Scientist: The target is a Holliday junction resolvase: MTIFKFDIEPVAQGRPRATRVGDSIRMYDPKKTANFKTDLRMMAQIAARGKHYKLLDGGLDVSINVFRPIPKSWSRKKRIEAANGLILPTTKPDISNYIKSIEDALNGVLWHDDNATVDIHGKKRYAETGYLTVEIKKIEVSNNEQIGIYRSNQK

The starting design is a 91-residue minibinder: EDLVARLRATGRKLPLSKENIESFFDVEPENPEDPNRYRVPMSKDAAKEMKELLEAAFDPRFIKISVEEVSDDEGILIVTFDDDDEEEEEE

Co-folded model of the target and the binder:
Amino acid sequence: MTIFKFDIEPVAQGRPRATRVGDSIRMYDPKKTANFKTDLRMMAQIAARGKHYKLLDGGLDVSINVFRPIPKSWSRKKRIEAANGLILPTTKPDISNYIKSIEDALNGVLWHDDNATVDIHGKKRYAETGYLTVEIKKIEVSNNEQIGIYRSNQK
Amino acid sequence: EDLVARLRATGRKLPLSKENIESFFDVEPENPEDPNRYRVPMSKDAAKEMKELLEAAFDPRFIKISVEEVSDDEGILIVTFDDDDEEEEEE
């Protein structure tokens, strides 16, 4: 299991925009989403080299944890409660849109392809500053399941 | 192929934090009593490449990145955070 922590304010996937180029339609991300993906991808490329991280083969279990900065406009009491997990971020953006932007940024960098992720877990919380973590582990498949199948077929 | 060239072309510079360095390299500060300096052993060529990557990607205003050569093949990447200029005490 490898854990990456990125000290960057998380940005969720914004609604893709469309433009016409000749006879075709080209989809593109809003600027804020695109900038976040570029920055996160760069950090991940550096971190993977720094850790000597090798991409895993097989099925992956990925956990994406997003920490949204506590608004500075909140009262001291409310900020302390949020920092202690007593106030949860139940406003947009949705956790699914954070997962989408982070997966897109890290595709081909921390895993070969997003399709290798067979288990995905997401968490959205407050913290004093924005950051995110990505935990990656390979799912191990047991030979005992092959033996079990063989025995059941021997009626 | 050339990650440095791509980073320079974007023109974006992010603040580099101590937490990023610790996480990128799985390291702690060189001296716990003076936690502004990190030493990361690696091959000399890898250290020079990493220095270029970090300088291309991150804002250099509050950090200094250097490479110490240990031998023909080995080096140390040194990252120093420059908080001392604003918080230096007179003795």

How does it sit?

Colleague: Its three helices and nearby loops cover a target helix bearing Met42, Met43 and Ile46. Binder Phe24 and Phe58 lie against that greasy patch, with polar contacts around the rim. Every structure here is modelled, and every binding verdict is a prediction drawn from those models.

Scientist: Does p.Phe25Gln + p.Asp26Ala + p.Ala57Leu impair the binder?

Colleague: Yes, predicted binding is badly impaired, and no reliable pose emerges. Phe25 rested on target Gly50, Asp26 paired with target Lys51, and Ala57 met target Met42. The loss can't be assigned to one edit.

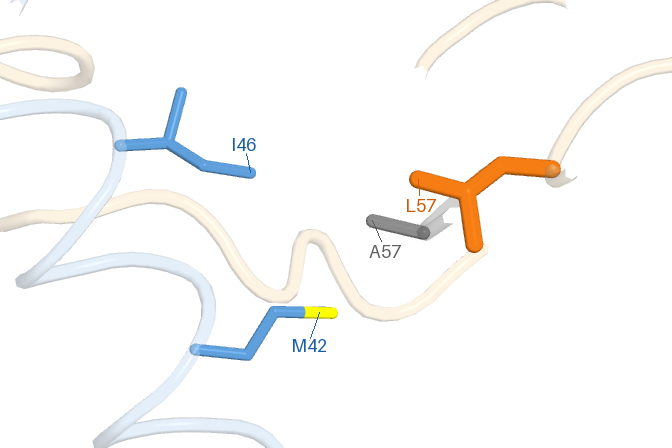
Binder p.Ala57Leu overlaid on the earlier pose near target Met42 and Ile46, with the old side chain gray, the new orange and the target blue. In every panel, a dashed line is a polar contact in that particular model; the description keeps to bonds found in a majority of the models.

Scientist: True or false: p.Arg12His would boost affinity.

Colleague: False; predicted affinity plummets, with no dependable pose. This loop arginine touched target Asn35 and formed a salt bridge with Asp39. Histidine, shorter and mostly neutral, probably can't replace it.

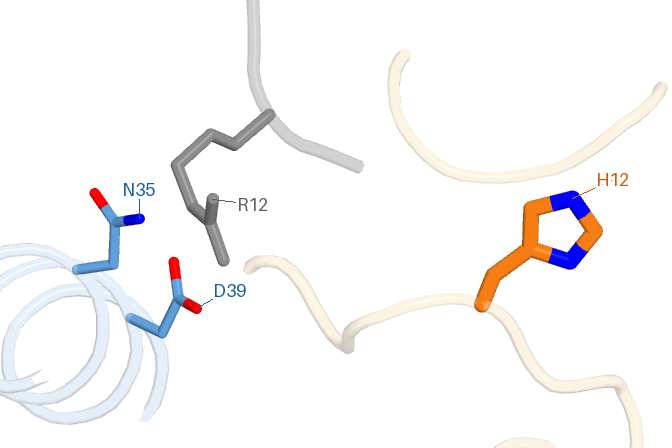
Binder p.Arg12His overlaid on the earlier pose near target Asn35 and Asp39.

Scientist: How does p.Leu7Glu + p.Asp26Ala + p.Leu53Gln compare with the baseline?

Colleague: It is predicted to bind far more weakly, and its placement is uncertain. The leucines covering target Met42 and Arg49 turn polar, while the charge partner of target Lys51 disappears.

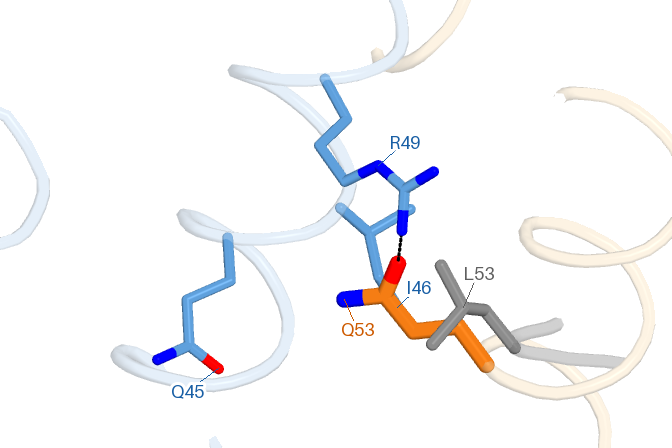
Binder p.Leu53Gln near target Gln45, Ile46 and Arg49.

Scientist: Is p.Leu53Gln alone a stronger binder?

Colleague: No, it's predicted to be weaker. In helix 3, glutamine trades packing against target Arg49 for a hydrogen bond to it, and binder Asn20 loses target Asp7. Nonpolar contact seems worth more here.

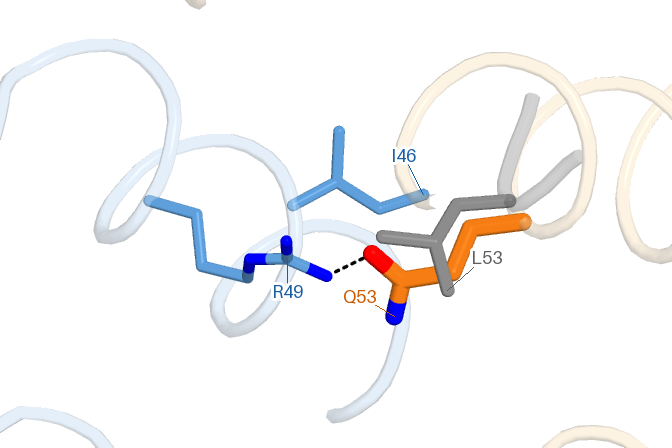
Binder p.Leu53Gln near target Ile46 and Arg49.

Scientist: True or false: p.Ser23Tyr + p.Phe24Arg + p.Phe58Trp strengthens binding.

Colleague: False; modelled binding gets much weaker, without a credible pose. Ser23 hydrogen-bonded to target Lys5 and Lys51, and both phenylalanines covered target Met43 and Ile46. Crowding or buried charge could be responsible.

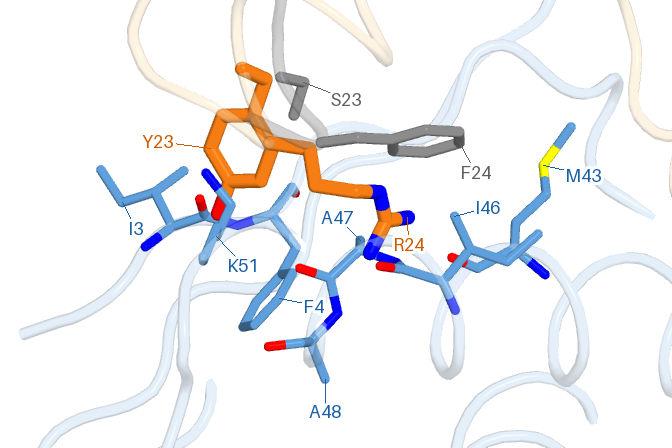
Binder p.Phe24Arg + p.Ser23Tyr overlaid on the earlier pose near target Met43, Ile46, Ala47 and Lys51.

Scientist: Does p.Leu3Gln + p.Ser23Gly + p.Phe24Val impair binding?

Colleague: Yes, severely in the prediction, which leaves the pose unresolved. Leu3 lay against target Gln45 and Arg49. Glycine may loosen helix 2, and valine offers the greasy patch less surface than phenylalanine.

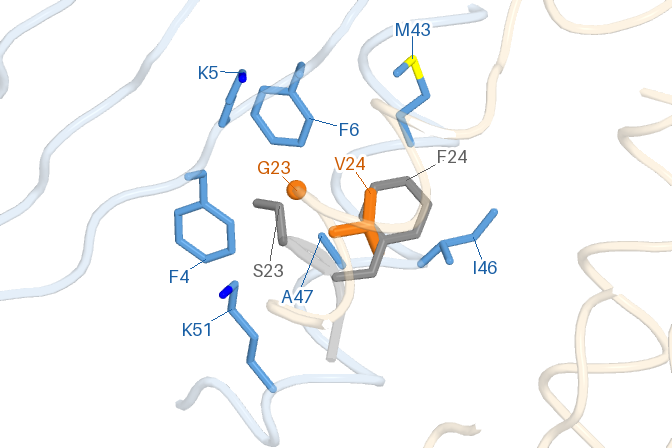
Binder p.Phe24Val + p.Ser23Gly near target Lys5, Met43, Ile46 and Ala47.

Scientist: True or false: p.Asn20Leu + p.Ser23Leu + p.Met50Asp would raise affinity.

Colleague: False; expected affinity falls steeply, with no trustworthy pose. Leucine side chains can't hydrogen-bond to the backbone of target Asp7 and Lys5, and aspartate brings charge where methionine met target Ile46 and Arg49. Any of these could matter.

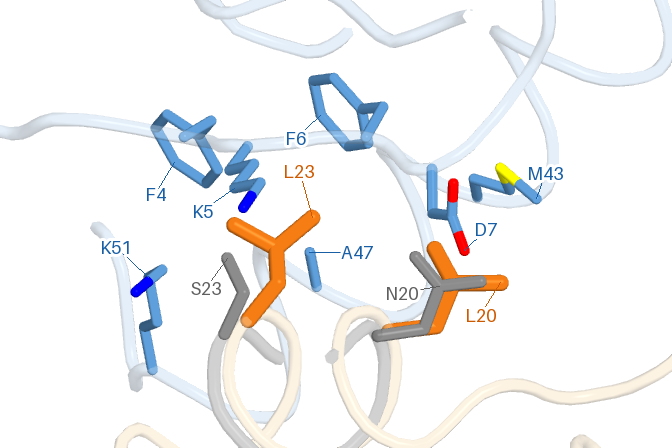
Binder p.Ser23Leu + p.Asn20Leu overlaid on the earlier pose near target Lys5, Asp7 and Lys51.

Scientist: Describe how p.Leu14His + p.Ser23Thr + p.Glu49Ala binds.

Colleague: More weakly than the baseline, by prediction, and the pose is doubtful. Leu14 lay against target Asp39 and Met42, and Glu49 paired with target Arg49. Threonine at least retains a hydroxyl, but the effects can't be separated.

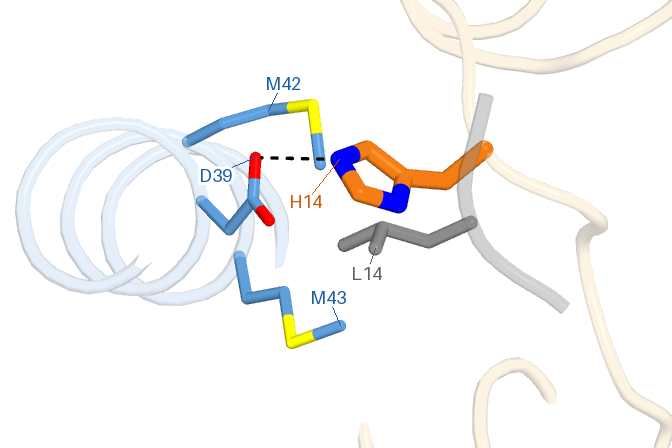
Binder p.Leu14His near target Asp39, Met42 and Met43.

Scientist: Is p.Phe24Met a stronger binder?

Colleague: No, it's computed to be weaker. Methionine keeps target Ala47 but loses Met43 and Ile46, and binder Ala57 comes off target Met42. A flexible chain apparently fills this spot less well than a ring.

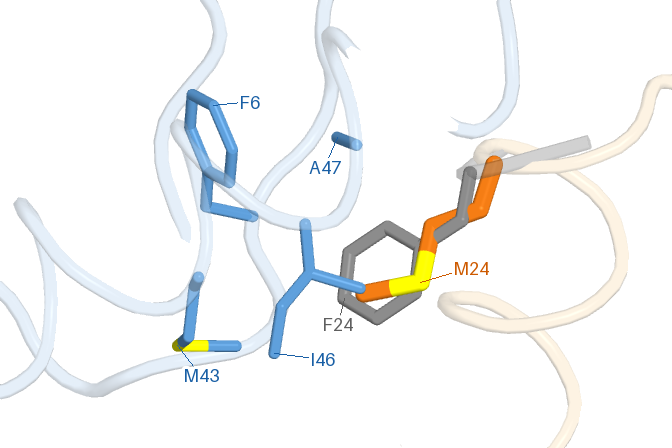
Binder p.Phe24Met near target Met43, Ile46 and Ala47.

Scientist: True or false: p.Phe24Trp strengthens binding.

Colleague: True, predicted binding improves, and this becomes the baseline. Tryptophan keeps target Met43, Ile46 and Ala47, reaches Phe6, and hydrogen-bonds to the Lys5 backbone, while its own backbone bonds to that of Lys51. A larger ring with an NH donor seems to outweigh losing binder Ser23's bond to Lys5 and Asp26's salt bridge.

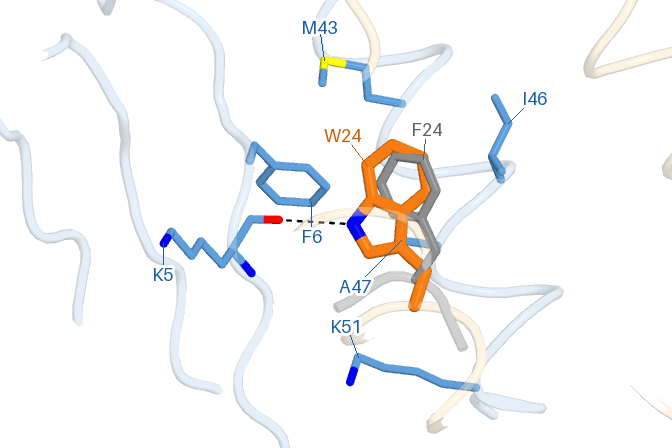
Binder p.Phe24Trp near target Lys5, Phe6, Met43, Ile46, Ala47 and Lys51.

Scientist: Does p.Glu19Arg + p.Ser23Asp + p.Phe25Gly impair binding?

Colleague: Yes, predicted binding suffers greatly, and no convincing pose remains. Arginine could ease Glu19's repulsion with target Asp7, but the other edits put charge where Ser23's backbone held target Lys51 and remove the ring over target Gly50.

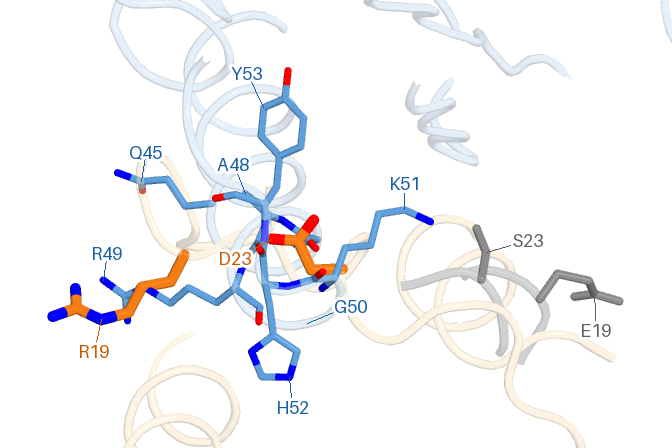
Binder p.Glu19Arg + p.Ser23Asp overlaid on the earlier pose near target Gly50 and Lys51.

Scientist: True or false: p.Leu14Glu would boost affinity.

Colleague: False; modelled affinity drops sharply. This loop leucine nestled against target Asp39, Met42 and Met43. Glutamate gives that up and places negative charge beside Asp39, likely a double penalty, although binder Phe58 gains target Met42.

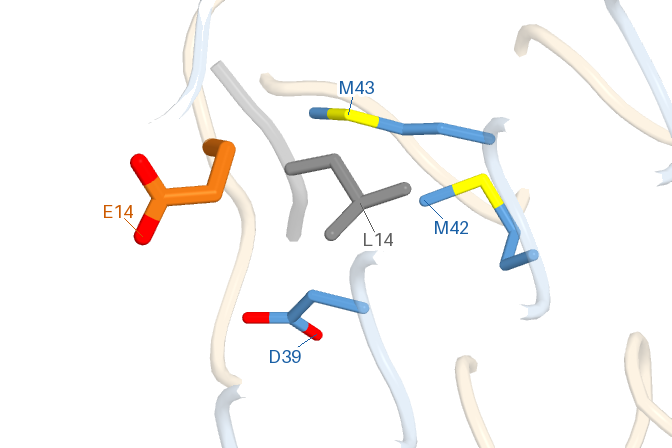
Binder p.Leu14Glu near target Asp39, Met42 and Met43.

Scientist: How does p.Leu7Phe + p.Asn20Arg + p.Asp82Ser compare?

Colleague: It is predicted to bind more tightly and becomes the baseline. Phe7 extends helix 1's contact from target Met42 to Thr38 and Asp39. Arg20 swaps a hydrogen bond for a salt bridge with target Asp7, despite the positive Lys5 nearby, while binder Ser17 lets go of Asp7. Ser82 makes no lasting contact. Phe7 and Arg20 are plausible contributors, but neither is isolated.

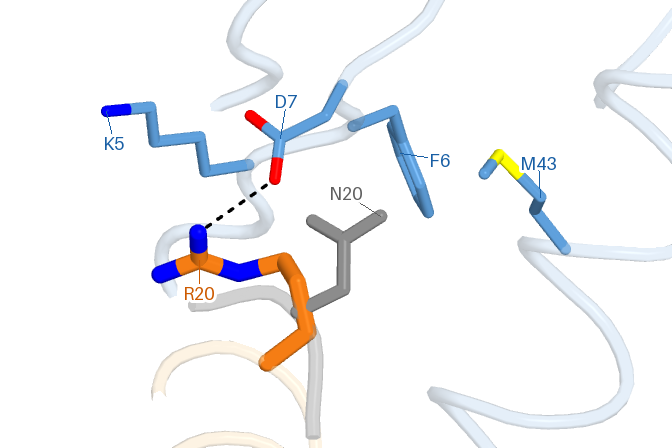
Binder p.Asn20Arg near target Lys5, Phe6, Asp7 and Met43.

Scientist: Is p.Val4Ala + p.Ala46Glu + p.Lys48Glu a stronger binder?

Colleague: Yes, predicted stronger, so all three carry forward. Position 4 stops grazing target Met42, Glu46 just brushes target His52, and Glu48 stays clear. Binder Glu49 even loses its salt bridge, so the contacts don't explain the gain.

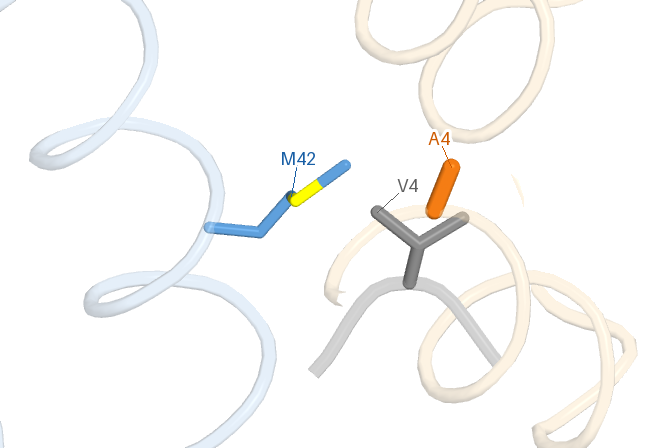
Binder p.Val4Ala near target Met42.

Scientist: True or false: p.Thr80Ser strengthens binding.

Colleague: False; predicted binding is essentially unchanged, and the baseline stays. Neither side chain at this strand position steadily touches the target.

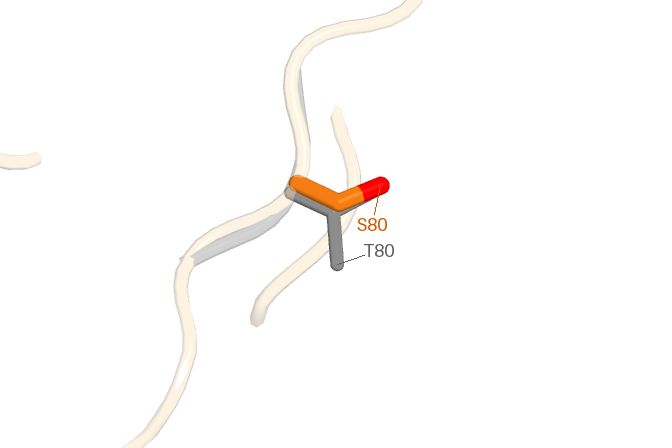
Binder p.Thr80Ser, with no target residue close enough to draw.

Scientist: Does p.Arg20Lys + p.Glu46Asp + p.Leu53Ala impair binding?

Colleague: Yes, heavily in the model, and the pose moves. Lys20 lacks the salt bridge to target Asp7, Asp46 no longer reaches target His52, and Ala53 abandons target Met42, Ile46 and Arg49. The shorter side chains may all contribute, and binder Glu49's restored salt bridge doesn't compensate.

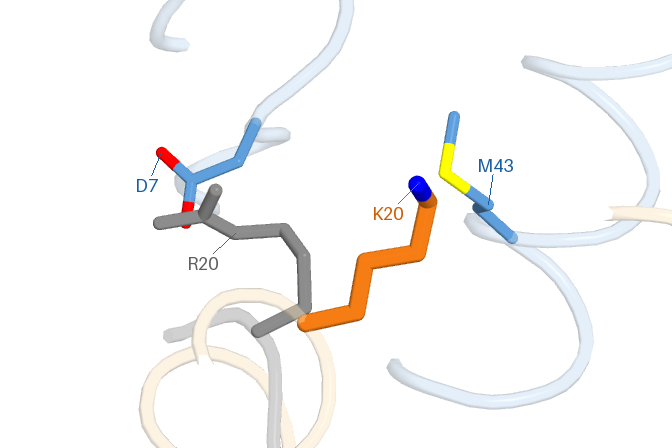
Binder p.Arg20Lys near target Asp7 and Met43, with the old binder overlaid on the new pose.

Scientist: True or false: p.Pro15Lys + p.Ile21Phe + p.Glu69Ser would raise affinity.

Colleague: True, predicted affinity rises, and this candidate becomes the baseline. Lys15 only skims target Met43, where proline sat snugly, and the other two make no lasting contact. However, binder Trp24 regains contacts with target Lys5 and Phe6 that had lapsed, and Phe25 reaches target Ile46, so the benefit may be indirect.

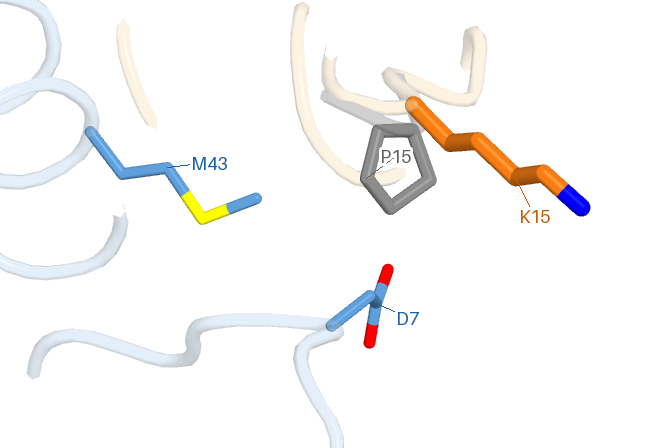
Binder p.Pro15Lys near target Asp7 and Met43.

Scientist: Which design is best overall?

Colleague: That last candidate, with a confidently modelled interface and predicted binding far better than the start's: EDLAARFRATGRKLKLSKERFESWFDVEPENPEDPNRYRVPMSKDEAEEMKELLEAAFDPRFIKISVESVSDDEGILIVTFSDDDEEEEEE

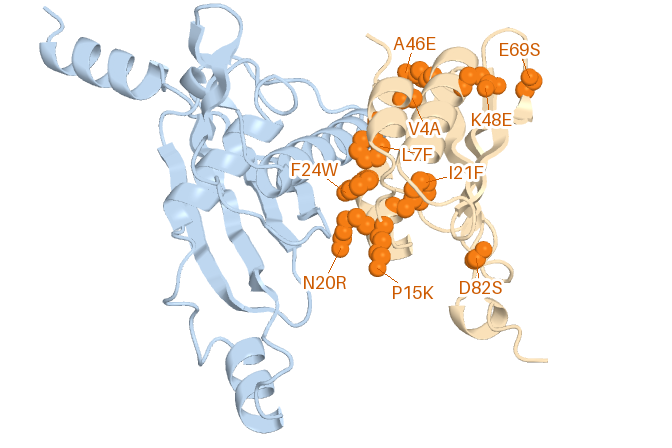
The final complex, target pale blue and binder pale orange, with side chains that differ from the start as orange spheres.

Scientist: What does this target want from a binder?

Colleague: The predictions favor nonpolar cover over target Met42, Met43 and Ile46. Binder position 24 does best with tryptophan, which also hydrogen-bonds to the target backbone, and positions 14 and 53 favor leucine. Phe7, Phe25 and Phe58 extend that cover, though none is tested alone. At the rim, the models favor binder Arg12 opposite target Asp39 and, less certainly, Arg20 opposite target Asp7. They argue against acid at binder position 14, a polar residue at 53, and losing the ring at 24. Every candidate replacing Ser23 fares worse, always alongside other edits, so keeping it is the cautious choice.